The target is a TerB family tellurite resistance protein from Arcobacteraceae, possibly a single domain of it: MLLMKLEAKEKFCFLRLAHYLARIDSDYGEKEHEIIEEYCIEMGIENEEIFDFDDFNLQDTLKCFKSTKSKKIVMLELMILIHADDSFDFKEKELIEDINTTFGFTKKHMNYFSQWGKAVASLYEQGKLLIGEDFN

The starting binder is an antibody Fv, numbered sequentially along each chain: VH: EVQLVESGGGLVQPGGSLRLSCSASGFNFSNYNMHWVRQVPGKGLVWISFTNALLNITAYADSVRGRFIISRDNAKNTLYLEMNNLRGEDTAVYYCAREHKALDDWGQGTLVTVSS VL: DIQLTQSPDSLAVSLGERATINCKSSQSLLDWLGGPSYLNWYQQRPGQPPRLLIHWASRRASGVPDRFSGSGFGTDFTLTITSLQAEDVAIYYCQQSERYSATFGQGTKLEIK

Modelled complex:
Amino acid sequence: MLLMKLEAKEKFCFLRLAHYLARIDSDYGEKEHEIIEEYCIEMGIENEEIFDFDDFNLQDTLKCFKSTKSKKIVMLELMILIHADDSFDFKEKELIEDINTTFGFTKKHMNYFSQWGKAVASLYEQGKLLIGEDFN
Amino acid sequence: EVQLVESGGGLVQPGGSLRLSCSASGFNFSNYNMHWVRQVPGKGLVWISFTNALLNITAYADSVRGRFIISRDNAKNTLYLEMNNLRGEDTAVYYCAREHKALDDWGQGTLVTVSS
Amino acid sequence: DIQLTQSPDSLAVSLGERATINCKSSQSLLDWLGGPSYLNWYQQRPGQPPRLLIHWASRRASGVPDRFSGSGFGTDFTLTITSLQAEDVAIYYCQQSERYSATFGQGTKLEIK
Repeated sequence: MLLMKLEAKEKFCFLRLAHYLARIDSDYGEKEHEIIEEYCIEMGIENEEIFDFDDFNLQDTLKCFKSTKSKKIVMLELMILIHADDSFDFKEKELIEDINTTFGFTKKHMNYFSQWGKAVASLYEQGKLLIGEDFN
Repeated sequence: EVQLVESGGGLVQPGGSLRLSCSASGFNFSNYNMHWVRQVPGKGLVWISFTNALLNITAYADSVRGRFIISRDNAKNTLYLEMNNLRGEDTAVYYCAREHKALDDWGQGTLVTVSS
Repeated sequence: DIQLTQSPDSLAVSLGERATINCKSSQSLLDWLGGPSYLNWYQQRPGQPPRLLIHWASRRASGVPDRFSGSGFGTDFTLTITSLQAEDVAIYYCQQSERYSATFGQGTKLEIK
């Protein structure tokens, strides 16, 4: 939704970050896969279907994002992924909080980002249901 | 079998320095946040310091900030606490703890005594 | 800046009876992402390191008997021990881990009456 506003190299860094978040608890689900595929379509880049945790460095990846605008976009879009299956995941929460030690957003802003991501994830699921239904 | 073994405690004079070590085994050390907690004999638990696994973020209790330095060596599976400018109130048993859901696993503790 | 206050400071309870220990936080421990409150309980027997009993207000740690239970949310939390056993003589601590720090309550000494 907002990923088109990222710089070109930021899009690749975001994709790697999204894959890491989706896999941090070893429970990479169908809903997360679909959202990451939509991210790639929006950004106009190829998906990394084979993600290697050993090659991932969080600190270096976060350095890609220079502006406050880019950091907000990243946080907003990751919140969609966190809310993909309506379940709470402690490891994902810890990762978002760790990322935020670098980005520096207040808890109030983080709550607004989370509310936005939850709403978008819900609307995405509703849209999928509507295109799959016959309305007679 | 998570095991945490603290070492490096002992007697030290006020103003002195001491470095504690915590040797970890039975888990992938590099994946876990680690803490130091101390306890004055006969008194309650007091959290001292923390380092996280992914970004090496560190945090300190106000009473030790600027004097104590937490660090980790993932290659050696070892957590450290460098304690500088020690005071009498730093006399305590120092515990190393592994965070999983809370402070799930604790070492046996090592005693630090600051006395002239 | 979160302070935890336990009550009582000590209590004596007969074997087989129920013990209740309270912990009050100076700030709400409600999770901003909708998860549980990060309030934990520990047992420390004489001469031993602390042992985790309850994490996230109400979740028993592995190997902890069913007679231990935790409850509460926000600022007010309770540890309950039913059918008190002689081995439950210890000091009990609450602890918060909502922030990049941890804070312990002052401890509650539990004795057999």

The site is largely helical, with adjoining loops. It mixes acidic target residues (D54, D89, E94, E97, D98) with lysines (K91, K93) and nonpolar ones (L58, M79, F88, F90). All structures and outcomes here are computed predictions, not measurements. Each design modifies the incumbent, the best design so far, and is compared with it.

Problem: The starting antibody has no reliable placement on the target, so its contacts are unknown. What does heavy-chain L54M with light-chain D31W/W56F do?

Solution: The design ranks worse and is dropped. Its placement is still uncertain, leaving no contacts to explain why.

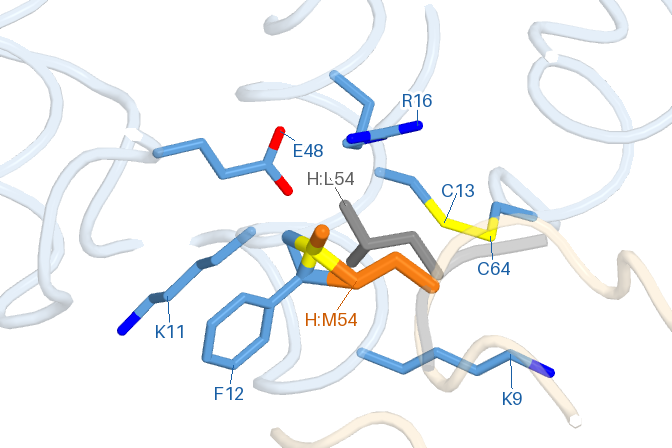
Heavy-chain L54M near target F12, C13 and R16, with the old binder overlaid on the new pose (old side chain gray, new orange, target blue). Only one of the repeated predictions is pictured each time, with dashes for its possible hydrogen bonds; a bond that most other predictions lack is treated as absent in the text.

Problem: How does heavy-chain N56P, in CDR-H2, fare on the same unplaced start?

Solution: It outperforms in silico and becomes the incumbent. The antibody now has a credible pose, with P56 resting against target Q59. Proline restricts the backbone, so it may hold the loop in a shape that fits.

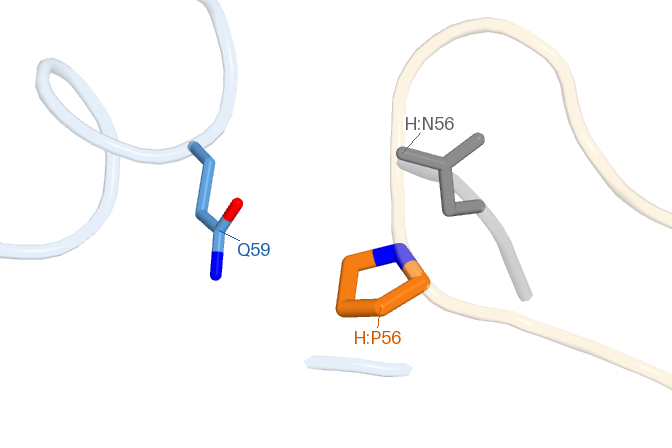
Heavy-chain N56P beside target Q59.

Problem: Heavy-chain N52 hydrogen-bonds to target D98, and heavy-chain I57 touches target T101. Light-chain W32 hydrogen-bonds to target E97 and lies against M110. What follows from heavy-chain N52F/I57N with light-chain W32I?

Solution: The combination is predicted to be severely damaging, and the pose becomes unreliable. Neither phenylalanine nor isoleucine can donate a side-chain hydrogen bond, a plausible cost, though no single substitution can be blamed.

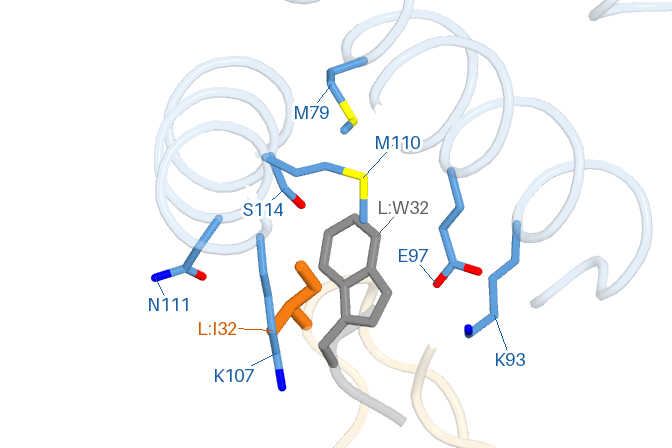
Light-chain W32I among target M79, K93, E97 and M110.

Problem: Light-chain G35 only grazes target F88. What happens when light-chain G35I accompanies heavy-chain N52D, at the asparagine bonded to target D98?

Solution: The design ranks far worse and cannot be placed with confidence. Aspartate would turn a hydrogen-bond donor into a negative charge facing another, while isoleucine might crowd CDR-L1. Either could be responsible.

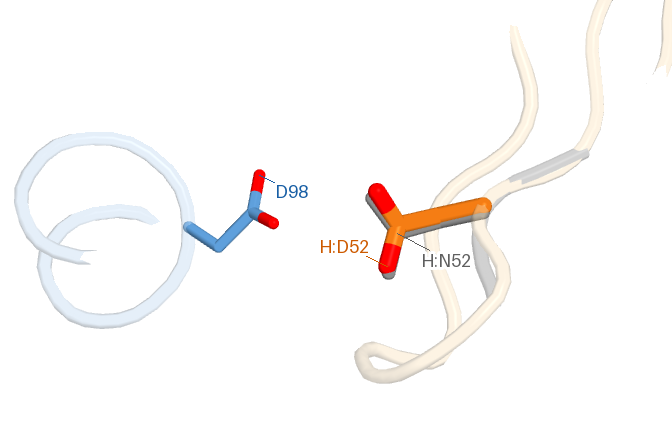
Heavy-chain N52D and target D98, overlaid on the incumbent's pose.

Problem: Heavy-chain P56 meets target Q59. Light-chain R99, in CDR-L3, forms salt bridges with target E97 and D98, also touching E97 and hydrogen-bonding to its backbone. What about heavy-chain P56D with light-chain R99D?

Solution: This pair underperforms badly in silico, with no dependable pose. It removes the helpful proline and puts an acid beside target acids, and those effects cannot be separated.

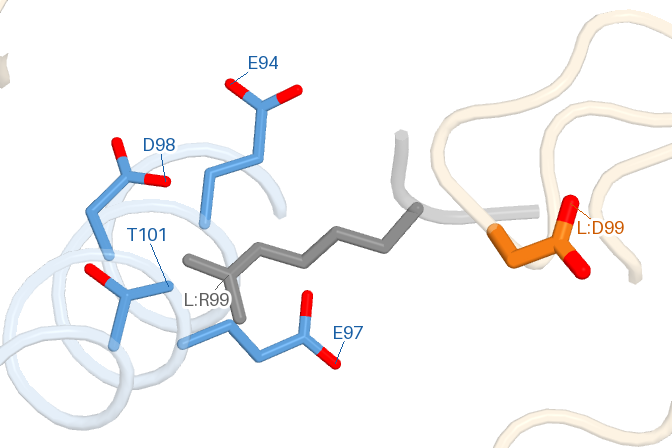
Light-chain R99D near target E94, E97 and D98, overlaid on the incumbent's pose.

Problem: Heavy-chain L55 nestles among target L58, Q59, L62 and D98, while light-chain D31 forms a salt bridge with target K93. How does heavy-chain L55R with light-chain D31G compare?

Solution: It ranks far worse, and its placement is uncertain. Arginine may fit poorly among leucines, and glycine cannot pair with lysine; both are candidate causes.

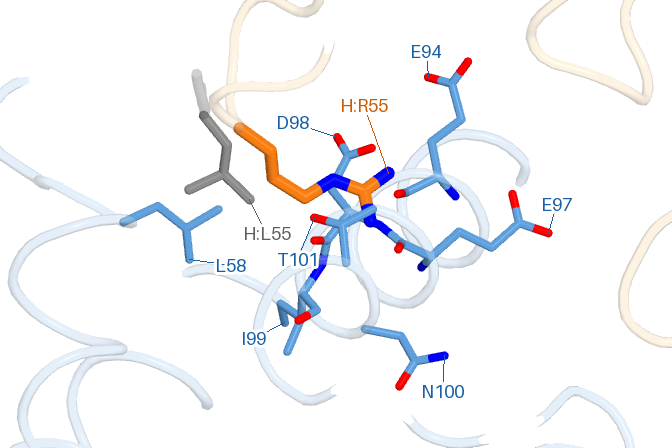
Heavy-chain L55R near target L58, D98 and T101, overlaid on the incumbent's pose.

Problem: Light-chain Y100 hydrogen-bonds to target D98 and leans on T101. What is the effect of light-chain Y100T?

Solution: The substitution is predicted to be very harmful, leaving no trustworthy pose. Threonine retains a hydroxyl but is probably too short to put it where tyrosine does.

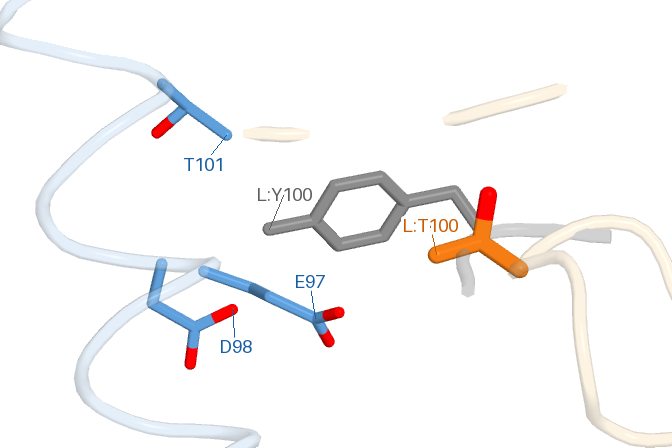
Light-chain Y100T near target E97, D98 and T101, overlaid on the incumbent's pose.

Problem: Light-chain R99 still pairs with target E97 and D98. How does light-chain R99L fare?

Solution: It ranks far better and becomes the incumbent. Leucine keeps contact with target E97 but gives up the salt bridges and backbone hydrogen bond. Elsewhere, heavy-chain N31 gains a hydrogen bond to target D54, heavy-chain K101 pairs with target D89, and heavy-chain E99 meets target F90, while light-chain P36 and Y38 stop pressing on target F88. Exposed salt bridges compete with water and can contribute little, so a compact nonpolar side chain may let the whole antibody seat better.

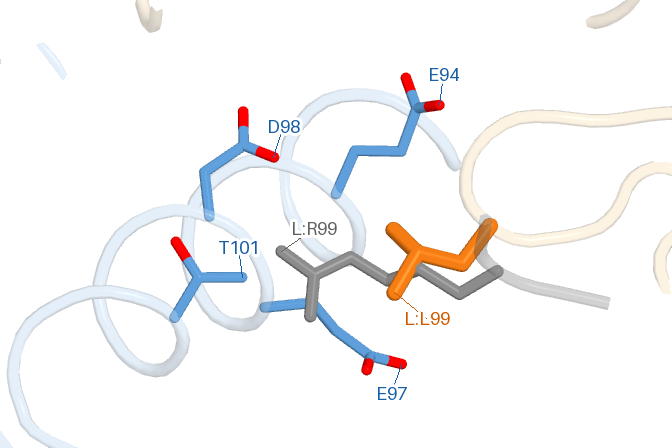
Light-chain R99L beside target E94, E97, D98 and T101.

Problem: In this incumbent, light-chain Y100 keeps its hydrogen bond to target D98. What does light-chain Y100Q do?

Solution: The design underperforms by a wide margin in silico and has no reliable pose. Glutamine is longer than threonine and can donate hydrogen bonds, so the two results suggest that tyrosine's rigid ring and full reach matter beyond polarity.

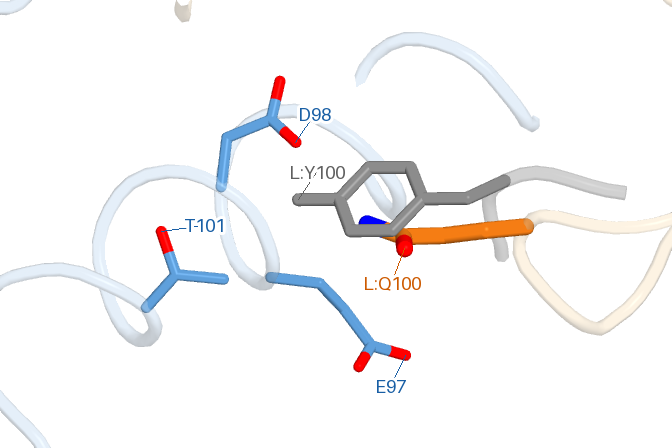
Light-chain Y100Q near target E97, D98 and T101, overlaid on the incumbent's pose.

Problem: Light-chain Y38 hydrogen-bonds to the backbone of target F88 and touches F90 and K93. Light-chain W56, in CDR-L2, covers target D89 and F90. What comes of light-chain Y38F/W56M?

Solution: The pair is predicted to be advantageous and is carried forward. F38 loses the hydrogen bond but contacts target F88, D89, F90 and K93, while M56 keeps only D89. Heavy-chain H100 and K101 also reach target D25 and D27, respectively. Smaller side chains may ease the fit, though this design cannot say which matters.

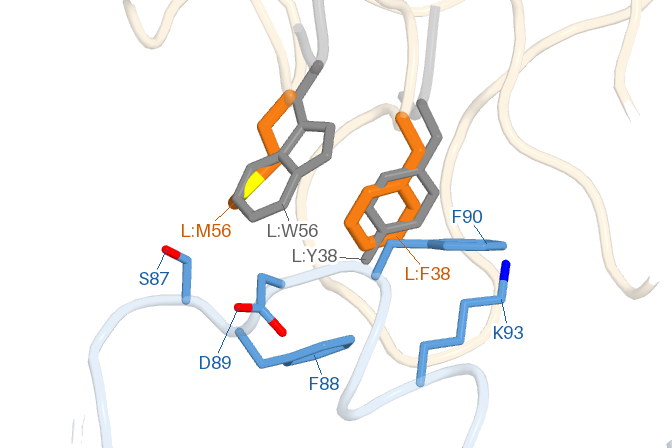
Light-chain Y38F/W56M beside target F88, D89, F90 and K93.

Problem: Light-chain L33 sits against target F88 and K93, and its backbone hydrogen-bonds to target S114. How does its isomer compare, in light-chain L33I?

Solution: The substitution is predicted to be tolerated, ranking about level, so the incumbent stays. I33 adds target I82 but loses the backbone bond, and light-chain W32 trades target K107 for M79, K93 and I96. The gains and losses apparently cancel.

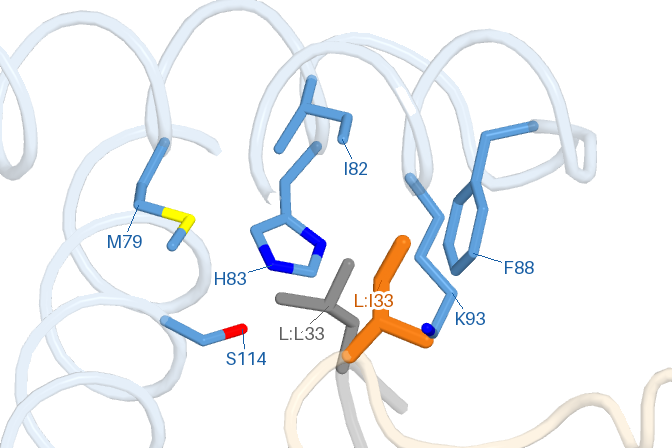
Light-chain L33I among target I82, F88, K93 and S114.

Problem: With light-chain L33 on target F88 and K93, and light-chain M56 on target D89, what does light-chain L33I/M56W do?

Solution: It ranks worse. W56 regains target F90, but I33 leaves target K93, and the heavy chain loses contacts with target F53, D25 and D27. Since L33I alone is neutral, tryptophan is the likely cause, perhaps because its bulk shifts the antibody.

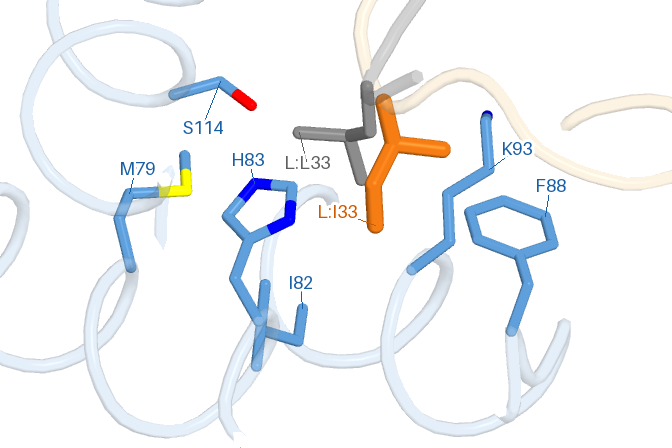
Light-chain L33I near target M79, I82, F88 and K93.

Problem: Heavy-chain A53 makes no lasting contact, light-chain L33 touches target F88 and K93, and light-chain F38 lies along target F88, D89, F90 and K93. How does heavy-chain A53H with light-chain L33I/F38Y fare?

Solution: It outperforms in silico and takes over as incumbent. H53 hydrogen-bonds to target Y20, Y38 recovers its bond to the target F88 backbone, and I33 holds F88 and K93. The heavy-chain contacts with target D25 and D27 disappear. The added hydrogen bonds may explain the gain, but neither is tested alone.

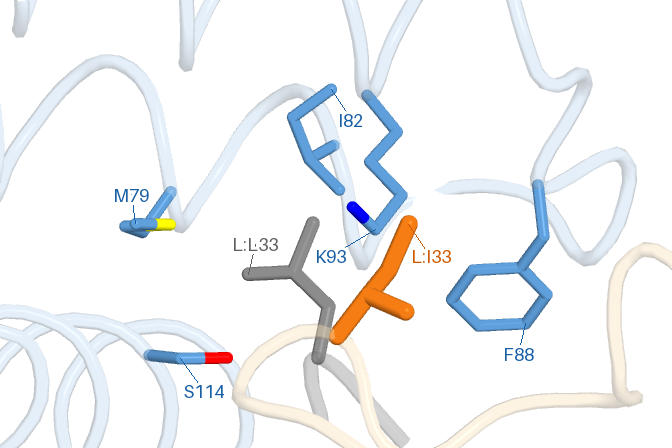
Light-chain L33I beside target M79, I82, F88 and K93.

Problem: Light-chain G34, in CDR-L1, has no persistent target contact. What is the effect of light-chain G34D?

Solution: It is predicted to be strongly harmful and is discarded. D34 forms a salt bridge with target K118, yet heavy-chain N28 and N31 lose their hydrogen bonds to target D54, as does heavy-chain N33 to target E94. Losing glycine's flexibility, or the pull of the new charge pair, may tilt the antibody.

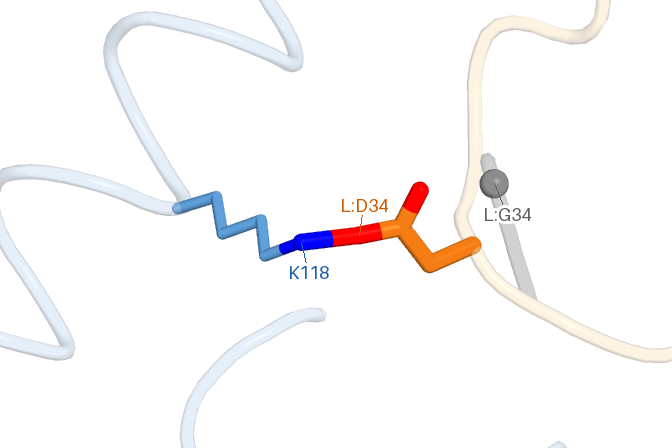
Light-chain G34D beside target K118.

The best design carries heavy-chain A53H/N56P and light-chain L33I/W56M/R99L, and ranks far better than the start, with a confidently predicted interface: VH: EVQLVESGGGLVQPGGSLRLSCSASGFNFSNYNMHWVRQVPGKGLVWISFTNHLLPITAYADSVRGRFIISRDNAKNTLYLEMNNLRGEDTAVYYCAREHKALDDWGQGTLVTVSS VL: DIQLTQSPDSLAVSLGERATINCKSSQSLLDWIGGPSYLNWYQQRPGQPPRLLIHMASRRASGVPDRFSGSGFGTDFTLTITSLQAEDVAIYYCQQSELYSATFGQGTKLEIK

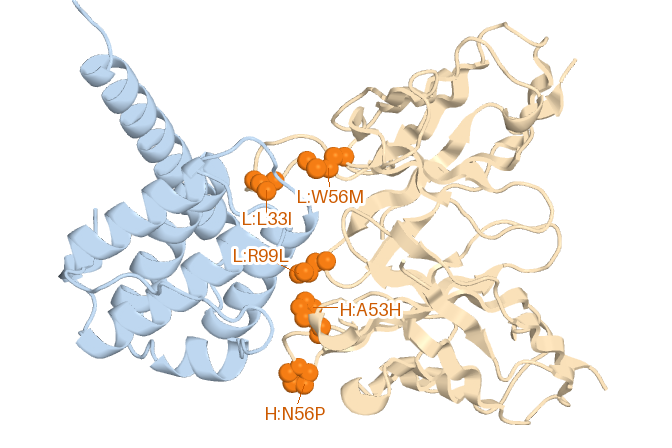
The whole complex, with the target pale blue, the binder pale orange and side chains that differ from the start as orange spheres.

The predictions most clearly favor proline at heavy-chain 56 against target Q59, leucine over arginine at light-chain 99 against target E97, and tyrosine at light-chain 100 reaching target D98. They also favor glycine at light-chain 34 and, less directly, methionine over tryptophan at light-chain 56. Light-chain 33 accepts leucine or isoleucine.

Other roles rest on modelled contacts and combined substitutions. Neutral hydrogen-bonding side chains at heavy-chain 28, 31, 33, 52 and 53 meet target D54, E94, D98 and Y20, and heavy-chain L54 and L55 cover target L58. Light-chain W32 spans target M79, E97 and M110, while an aromatic ring at light-chain 38 meets target F88 and F90. Light-chain D31 and heavy-chain K101 complement target K93 and D89.

The predictions argue against replacing light-chain Y100 with smaller polar residues, tentatively against placing acids opposite target E97 and D98, and against gaining a peripheral salt bridge at the expense of the heavy chain's hydrogen bonds.